What changes a small binder's hold on a B12-binding domain

The target is a B12-binding domain-containing protein, and the sequence used here may be only one domain of it. Such domains are best known for holding cobalamin, or vitamin B12. The binder is a small helical protein. Its structures and its binding verdicts alike were computed from predicted models, and nothing was measured. Each mutant was built on the baseline, meaning the best design so far. A mutant predicted to bind better became the new baseline; any other was set aside.

Target sequence: MKPAEWAARHRSGPLDVVVTGLPSDAHTWNLIYIQLLLEDLGHKVVNLGSCVPEDEIVESCCKFQPDLLVVSSVNGHGFNDAQPLIGAIRSRWELTGLPAVIGGKLGVAGGGQKEADVLRRAGFDAVFQDGVDLTAFESYVGSLPREVER
Starting binder sequence: SEERKLRIFLKVLKKLLENQLKITENEKQKRKIRKLIKQASFLIDEFEKGGSEDFREKFSDFLDNLSELAKSEVSESFQEELVDIFDFFLQ

Predicted complex (target, then binder):
Amino acid sequence: MKPAEWAARHRSGPLDVVVTGLPSDAHTWNLIYIQLLLEDLGHKVVNLGSCVPEDEIVESCCKFQPDLLVVSSVNGHGFNDAQPLIGAIRSRWELTGLPAVIGGKLGVAGGGQKEADVLRRAGFDAVFQDGVDLTAFESYVGSLPREVER
Amino acid sequence: SEERKLRIFLKVLKKLLENQLKITENEKQKRKIRKLIKQASFLIDEFEKGGSEDFREKFSDFLDNLSELAKSEVSESFQEELVDIFDFFLQ
Repeated sequence: MKPAEWAARHRSGPLDVVVTGLPSDAHTWNLIYIQLLLEDLGHKVVNLGSCVPEDEIVESCCKFQPDLLVVSSVNGHGFNDAQPLIGAIRSRWELTGLPAVIGGKLGVAGGGQKEADVLRRAGFDAVFQDGVDLTAFESYVGSLPREVER
Repeated sequence: SEERKLRIFLKVLKKLLENQLKITENEKQKRKIRKLIKQASFLIDEFEKGGSEDFREKFSDFLDNLSELAKSEVSESFQEELVDIFDFFLQ
């Protein structure tokens, strides 16, 4: 495959992204922030909002079949709340291979490498803790494969 | 990057104000929120056009008016979100 042909397959067209909060987190500013970042990059976003029950997140992913799931939490409980969610996501055959990431203030004292490792082992493809670096998140999203659109 | 951060900050605030408007029943508070939404929209438009000489003054006025709204009869969750946003974007 020629480099230009490869690039055309992996860099054209918008991604369909689901952005969601966790069941116990009522914050919305972080979700809006992520949505605006993604839309600024040309992507299409479905923002499920705050306090979304785990089963509703899973069913929405099955319904929308997104290219990426972005979970965000800033109440300090995200480390614990996200583990059952990602487990449920990875148990669904309809969602095989769904890229899934999480970011925000996931623990009360902030996050560490151990917490990020636990979340990655639980099934997240990337973890963006505390002061989500715009560059790191955008680089990850830019690396995702997608269909070339005519 | 600081310019992009400010633009996103204004857009986040505008969205939060729009959400707050939807749950506000008091007509005096609704008018205050609508005025703030118009101020945010104007600042976003001026910023995207390269700004103006009095942009900083208008931005400061907007933040003052927003702070006065936050001290009034708005929800505790809205107040908490505003604190988070200021901490995240302005520090």

The site on the target is mostly helical and greasy, with W29, I32, Y33, L36 and L37 exposed to the binder. Acidic D40 and E138 add negative charge, and the loop residues H27 and T28 offer polar partners. V74, G131 and V132 lie in nearby loops. The binder meets this surface with its helices 1 and 4.

1. Once L10→V + F88→Y was made, the binder was predicted to grip the target about as tightly as the baseline did. On the binder's helix 4, F88 lay against the target's W29 and Y33, and Y88 did the same. Position 10, on helix 1, had no lasting contact with the target before or after. Tyrosine keeps an aromatic ring, which probably helped to preserve the contacts. The baseline was unchanged.

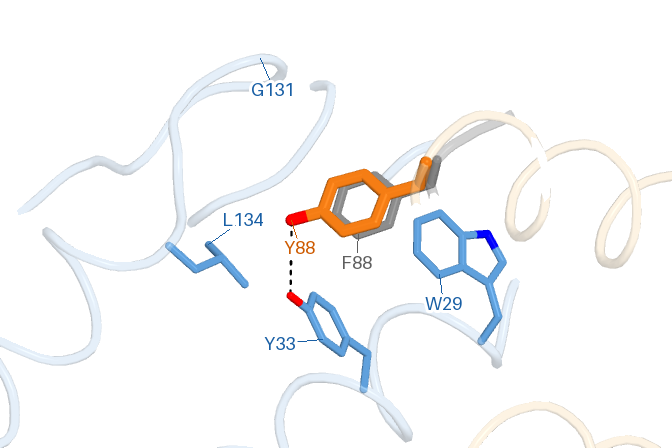
Close-up of F88→Y, with the old side chain in gray, the new one in orange and the target's W29, Y33, G131 and L134 in blue. In every panel, a dashed line is a polar contact in that particular model; the text goes by what most predictions agree on, which may be fewer bonds.

2. What happened to predicted binding with E81→D was that it went down. The binder's E81, on helix 4, touched the target's H27, T28 and W29. Its side chain also hydrogen-bonded to the backbone of T28 and W29 and to T28's own side chain. D81 kept the T28 side-chain bond and the W29 contact but lost the backbone bonds. Aspartate has the same charge on a shorter chain, so reduced reach is a likely reason. The substitution was dropped.

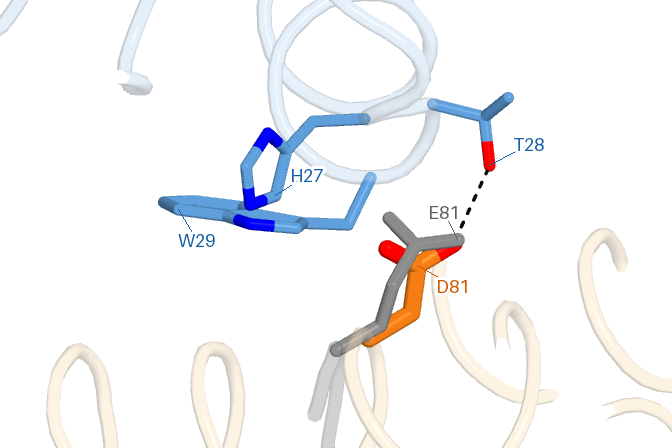
Close-up of E81→D beside the target's H27, T28 and W29.

3. Predicted binding by the F89→V mutant resembled that of the baseline. F89, on the binder's helix 4, rested on the target's Y33, and the smaller V89 did not reach it in any lasting way. Meanwhile the binder's I8, on helix 1, gained contact with the target's L37, which may have offset the loss. The baseline kept F89.

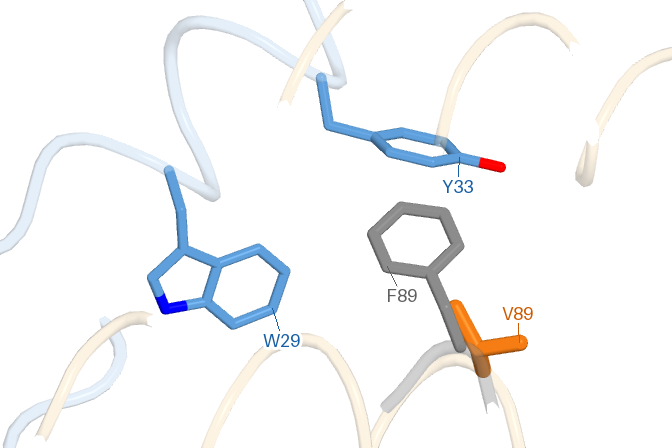
Close-up of F89→V beside the target's W29 and Y33.

4. Once N19→D + E81→Y was made, the binder was predicted to grip the target more loosely than the baseline did. Y81 touched only the target's W29, and all of E81's hydrogen bonds were gone. The binder's D84 also lost its bonds to H27 and W29, while D19 gave up a slight contact with I32. New contacts from R4 to L37, K5 to L134 and I8 to L36 did not make up the difference. The lost hydrogen bonds are a plausible cause, though the two edits were not separated. Neither was kept.

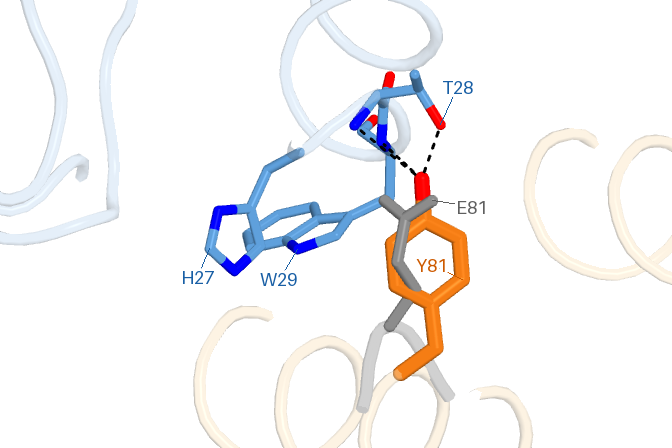
Close-up of E81→Y beside the target's H27, T28 and W29.

5. What happened to predicted binding with K11→Y + E81→I was that it went down sharply. K11, on the binder's helix 1, had only brushed the target's L36, whereas E81 held its network around T28 and W29. The mutant could not be placed reliably on the target, so its contacts cannot be read. Isoleucine's side chain cannot hydrogen-bond, which may have contributed, but the pair was tested together. The baseline stood.

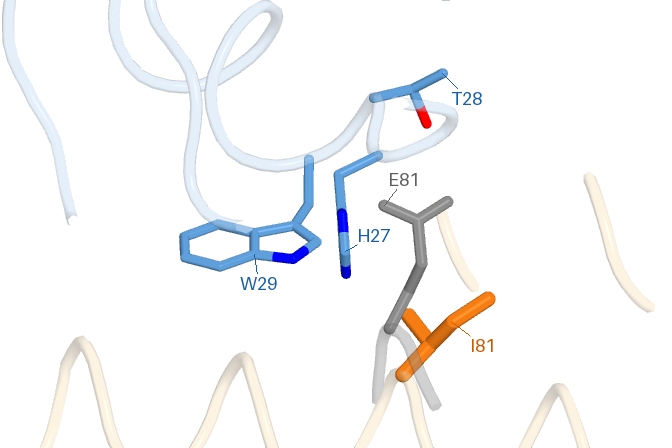
Close-up of E81→I beside the target's H27, T28 and W29.

6. Predicted binding by the K11→R + E81→M mutant trailed that of the baseline. R11 formed a salt bridge with the target's D40, and the binder's I8 gained L37. On the other side, M81 kept only the W29 contact, and D84 lost its hydrogen bonds to H27 and W29. The new charge pair seemingly did not repay the lost polar contacts. Both edits were set aside.

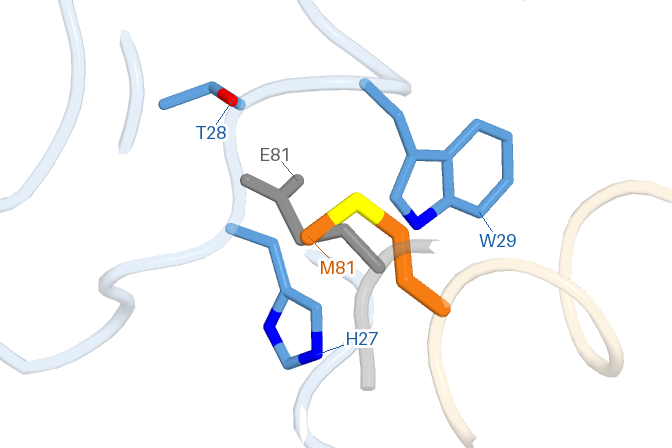
Close-up of E81→M beside the target's H27, T28 and W29.

7. Once R4→N was made, the binder was predicted to grip the target about as tightly as the baseline did. R4, near the start of the binder's helix 1, formed salt bridges with the target's D40 and E138 and lay against L134. Uncharged N4 had only a slight contact with D40. The modelled salt bridges therefore seem to have added little to predicted binding. R4 stayed in the baseline.

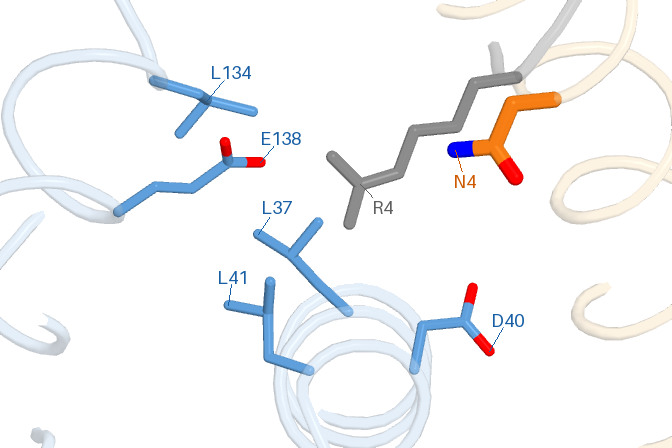
Close-up of R4→N beside the target's L37, D40, L41, L134 and E138.

8. What happened to predicted binding with L16→A was that it went down. L16, on the binder's helix 1, pressed against the target's I32, and A16 made no lasting contact. Other losses followed: the binder's V12 left I32, and E81 lost H27 and its bond to T28's backbone. I8 gained L37. Alanine is much smaller than leucine, so lost greasy contact is a likely reason. The baseline kept L16.

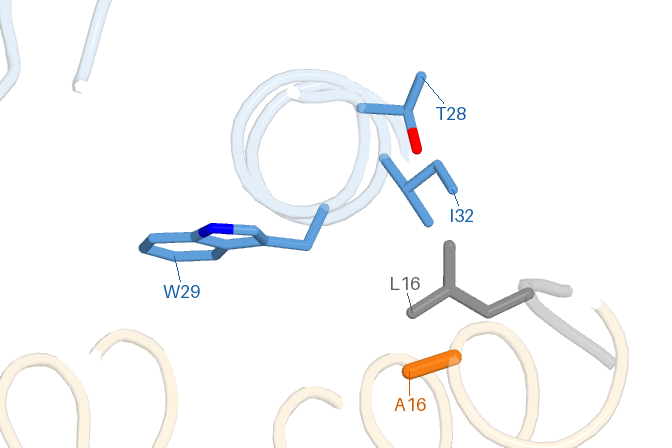
Close-up of L16→A beside the target's T28, W29 and I32.

9. Predicted binding by the D84→F mutant trailed that of the baseline by a wide margin. D84, on the binder's helix 4, hydrogen-bonded to the target's H27 and W29 and also lay against W29. F84 touched both residues but made neither bond. The bulky ring may have been hard to accommodate, though the contacts alone do not explain so large a drop. D84 remained.

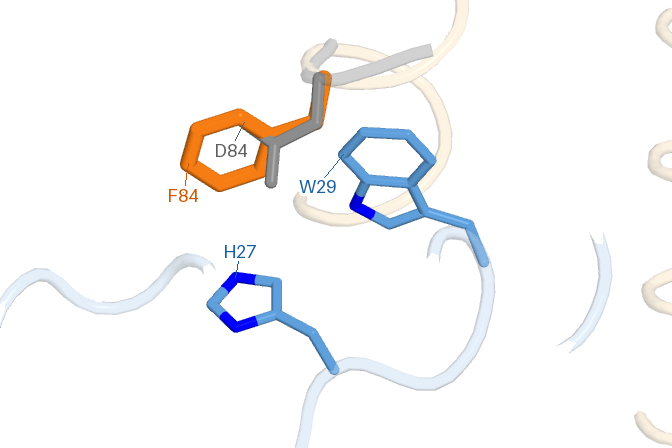
Close-up of D84→F beside the target's H27 and W29.

10. Once I85→T was made, the binder was predicted to grip the target more tightly than the baseline did. I85, on the binder's helix 4, had lain against the target's W29, and T85 touched it only lightly. Threonine is smaller and more polar, but the contacts do not show why losing some of them would help. T85 was carried forward in a new baseline.

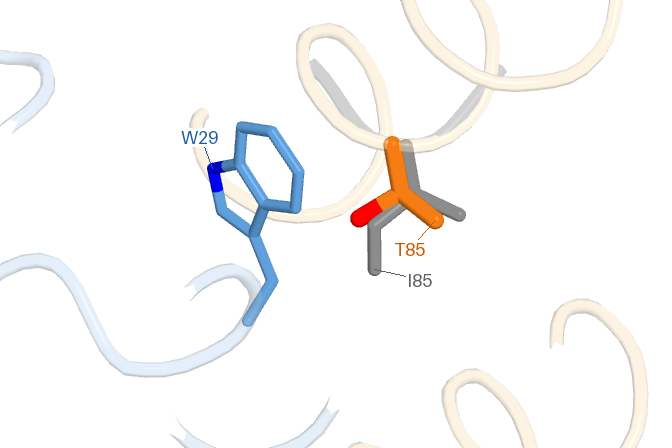
Close-up of I85→T beside the target's W29.

11. What happened to predicted binding with K11→R + D84→M was that it went up. In this baseline, D84 hydrogen-bonded to the target's H27 and lay against W29. M84 gave up the bond but touched H27, W29 and V74. R11, like K11, made only slight contact with L36. Methionine's flexible, greasy side chain may suit this patch, but the edits were not tested apart. Both joined T85 in the new baseline.

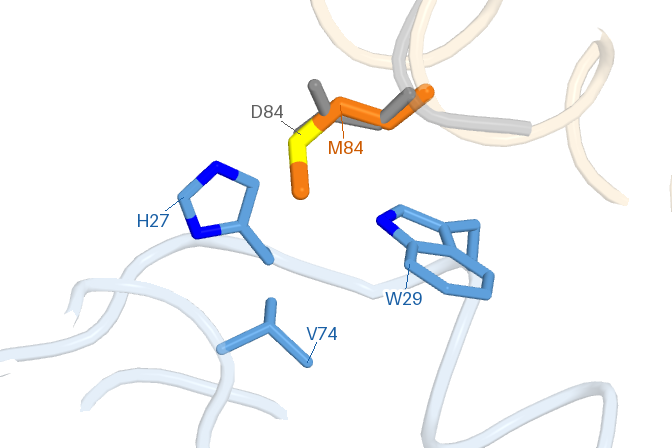
Close-up of D84→M beside the target's H27, W29 and V74.

12. Predicted binding by the R7→Y + E81→D mutant resembled that of the baseline. Y7, on the binder's helix 1, lost R7's salt bridge with the target's D40, but the binder's R11 formed one instead, perhaps offsetting the loss. This time D81 kept all of E81's contacts with H27, T28 and W29. The binder's I8 lost L37. The baseline was unchanged.

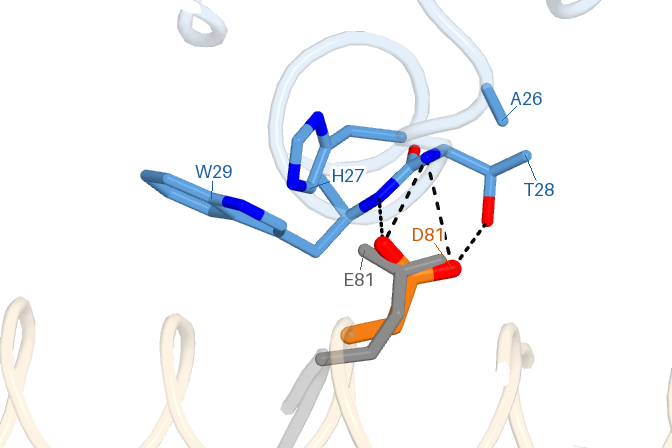
Close-up of E81→D, made alongside R7→Y, beside the target's A26, H27, T28 and W29.

13. Once E81→D + F88→Y was made, the binder was predicted to grip the target more loosely than the baseline did. D81 kept E81's hydrogen bonds but lost contact with the target's H27. Y88 held W29 and Y33, gained V132 and hydrogen-bonded to Y33. These contacts do not clearly explain the decline, and neither edit can be singled out. E81 and F88 stayed.

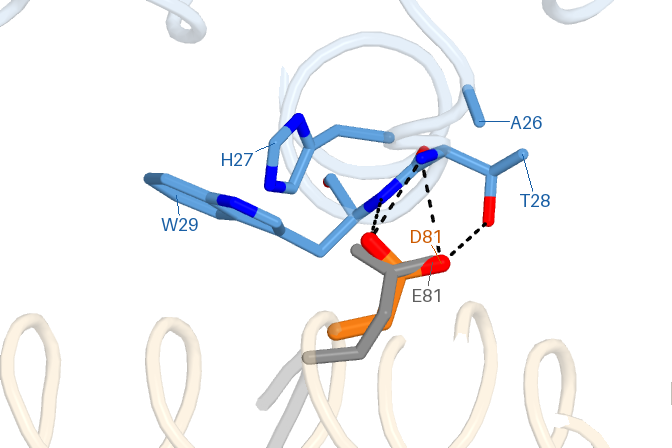
Close-up of E81→D, made alongside F88→Y, beside the target's A26, H27, T28 and W29.

14. What happened to predicted binding with I8→Y was that it went up. I8, on the binder's helix 1, had touched the target's Y33 and L37. Y8 kept both, added L36 and D40, and hydrogen-bonded to D40. Nearby, the binder's R11 gained L36 and a salt bridge with D40, and V12 gained W29, although E81 lost its W29 contact. Tyrosine offers both an aromatic ring and a polar hydroxyl, a likely advantage beside greasy and acidic residues. Y8 entered the new baseline.

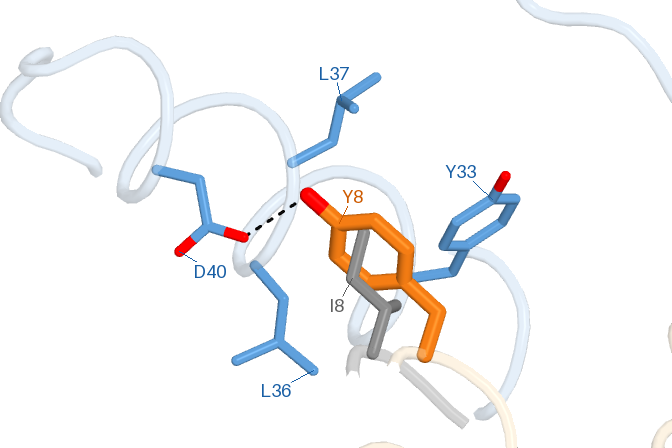
Close-up of I8→Y beside the target's Y33, L36, L37 and D40.

15. Predicted binding by the Y8→D + F88→L mutant trailed that of the baseline. D8 touched and hydrogen-bonded to the target's Y33 but lost L36, L37 and D40. L88 kept W29 and lost Y33 and V132. The binder's E80 also lost H27, while E81 regained W29. Aspartate's negative charge probably sits poorly near acidic D40, though F88→L may share the blame. Y8 and F88 were retained.

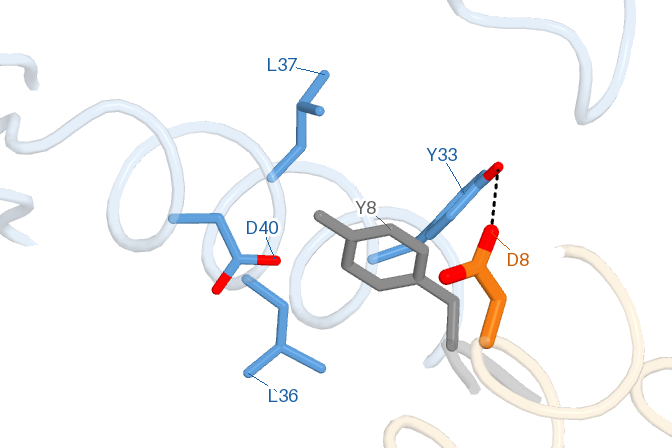
Close-up of Y8→D beside the target's Y33, L36, L37 and D40.

16. Once R4→E + Q91→N was made, the binder was predicted to grip the target about as tightly as the baseline did. R4's salt bridge with the target's E138 disappeared, and E4 made no lasting contact. Position 91, in a loop at the binder's end, touched nothing before or after. Y8 lost some contact with D40. As the charge reversal cost little, the R4 salt bridge probably mattered little to the prediction. The baseline stood.

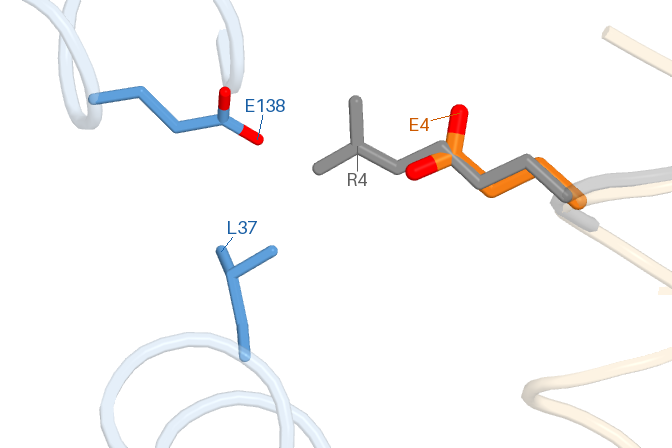
Close-up of R4→E beside the target's L37 and E138.

17. What happened to predicted binding with R4→F + E81→K was that it went down sharply. R4 had paired with the target's E138, and E81 had bonded around T28 and W29. The mutant had no dependable placement on the target, so its new contacts cannot be read. Lysine reverses the charge at position 81, a plausible source of trouble, but R4→F was changed too. Neither edit was kept.

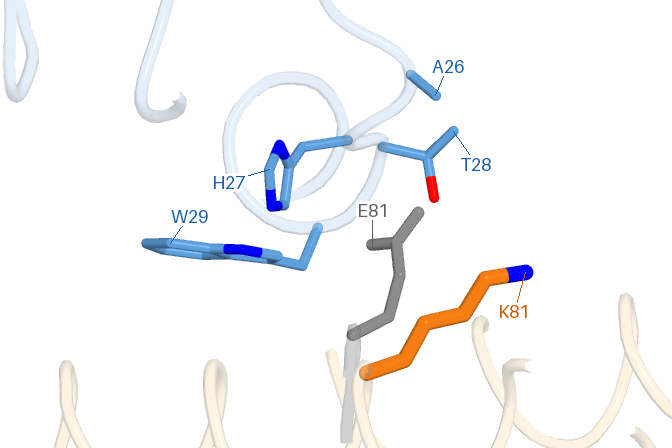
Close-up of E81→K beside the target's A26, H27, T28 and W29.

The overall best was therefore the mutant from trial 14, which combines I85→T, K11→R, D84→M and I8→Y. It was predicted to bind far better than the starting design.

Final binder sequence: SEERKLRYFLRVLKKLLENQLKITENEKQKRKIRKLIKQASFLIDEFEKGGSEDFREKFSDFLDNLSELAKSEVSESFQEELVMTFDFFLQ

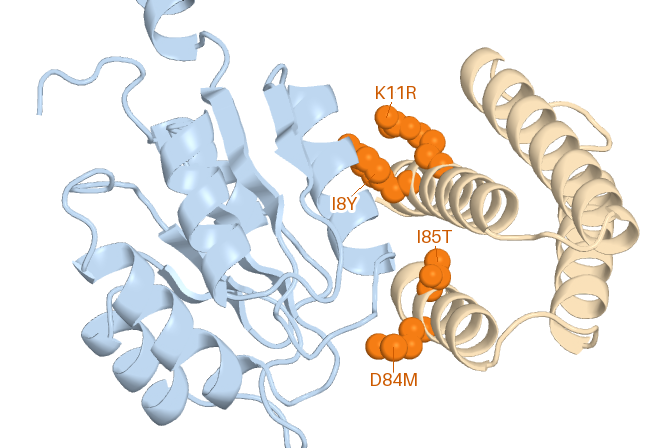
The whole final complex, with the target in pale blue, the binder in pale orange and the side chains that differ from the start as orange spheres.

What this target wants from a binder

The predictions favor two helices that cover the target's greasy ridge and still answer its polar edges. On helix 1, position 8 favors tyrosine, which can meet Y33, L36 and L37 while bonding to D40. Position 16 favors a full-sized greasy residue such as leucine against I32, not alanine. Arginine at 11 can pair with D40, but its own value was never isolated.

On helix 4, position 81 favors glutamate, which bonds around T28 and W29. Aspartate was worse alone and no better in combination. Every mutant with a greasy, aromatic or positively charged residue there fared worse, always alongside a second edit. Position 84 favors methionine over phenylalanine, though methionine arrived together with K11→R. Position 85 favors threonine over isoleucine, for reasons the contacts leave open. An aromatic residue at 88 looks sensible against W29 and Y33, but its replacements were tested only in pairs.

Some positions look forgiving. F89→V changed little, and so did R4→N and R4→E, so a modelled salt bridge is no guarantee of better predicted binding. The predictions advise against giving up the bonds at 81, shrinking L16, placing a bulky ring at 84 or, more tentatively, setting a negative charge at 8 near D40.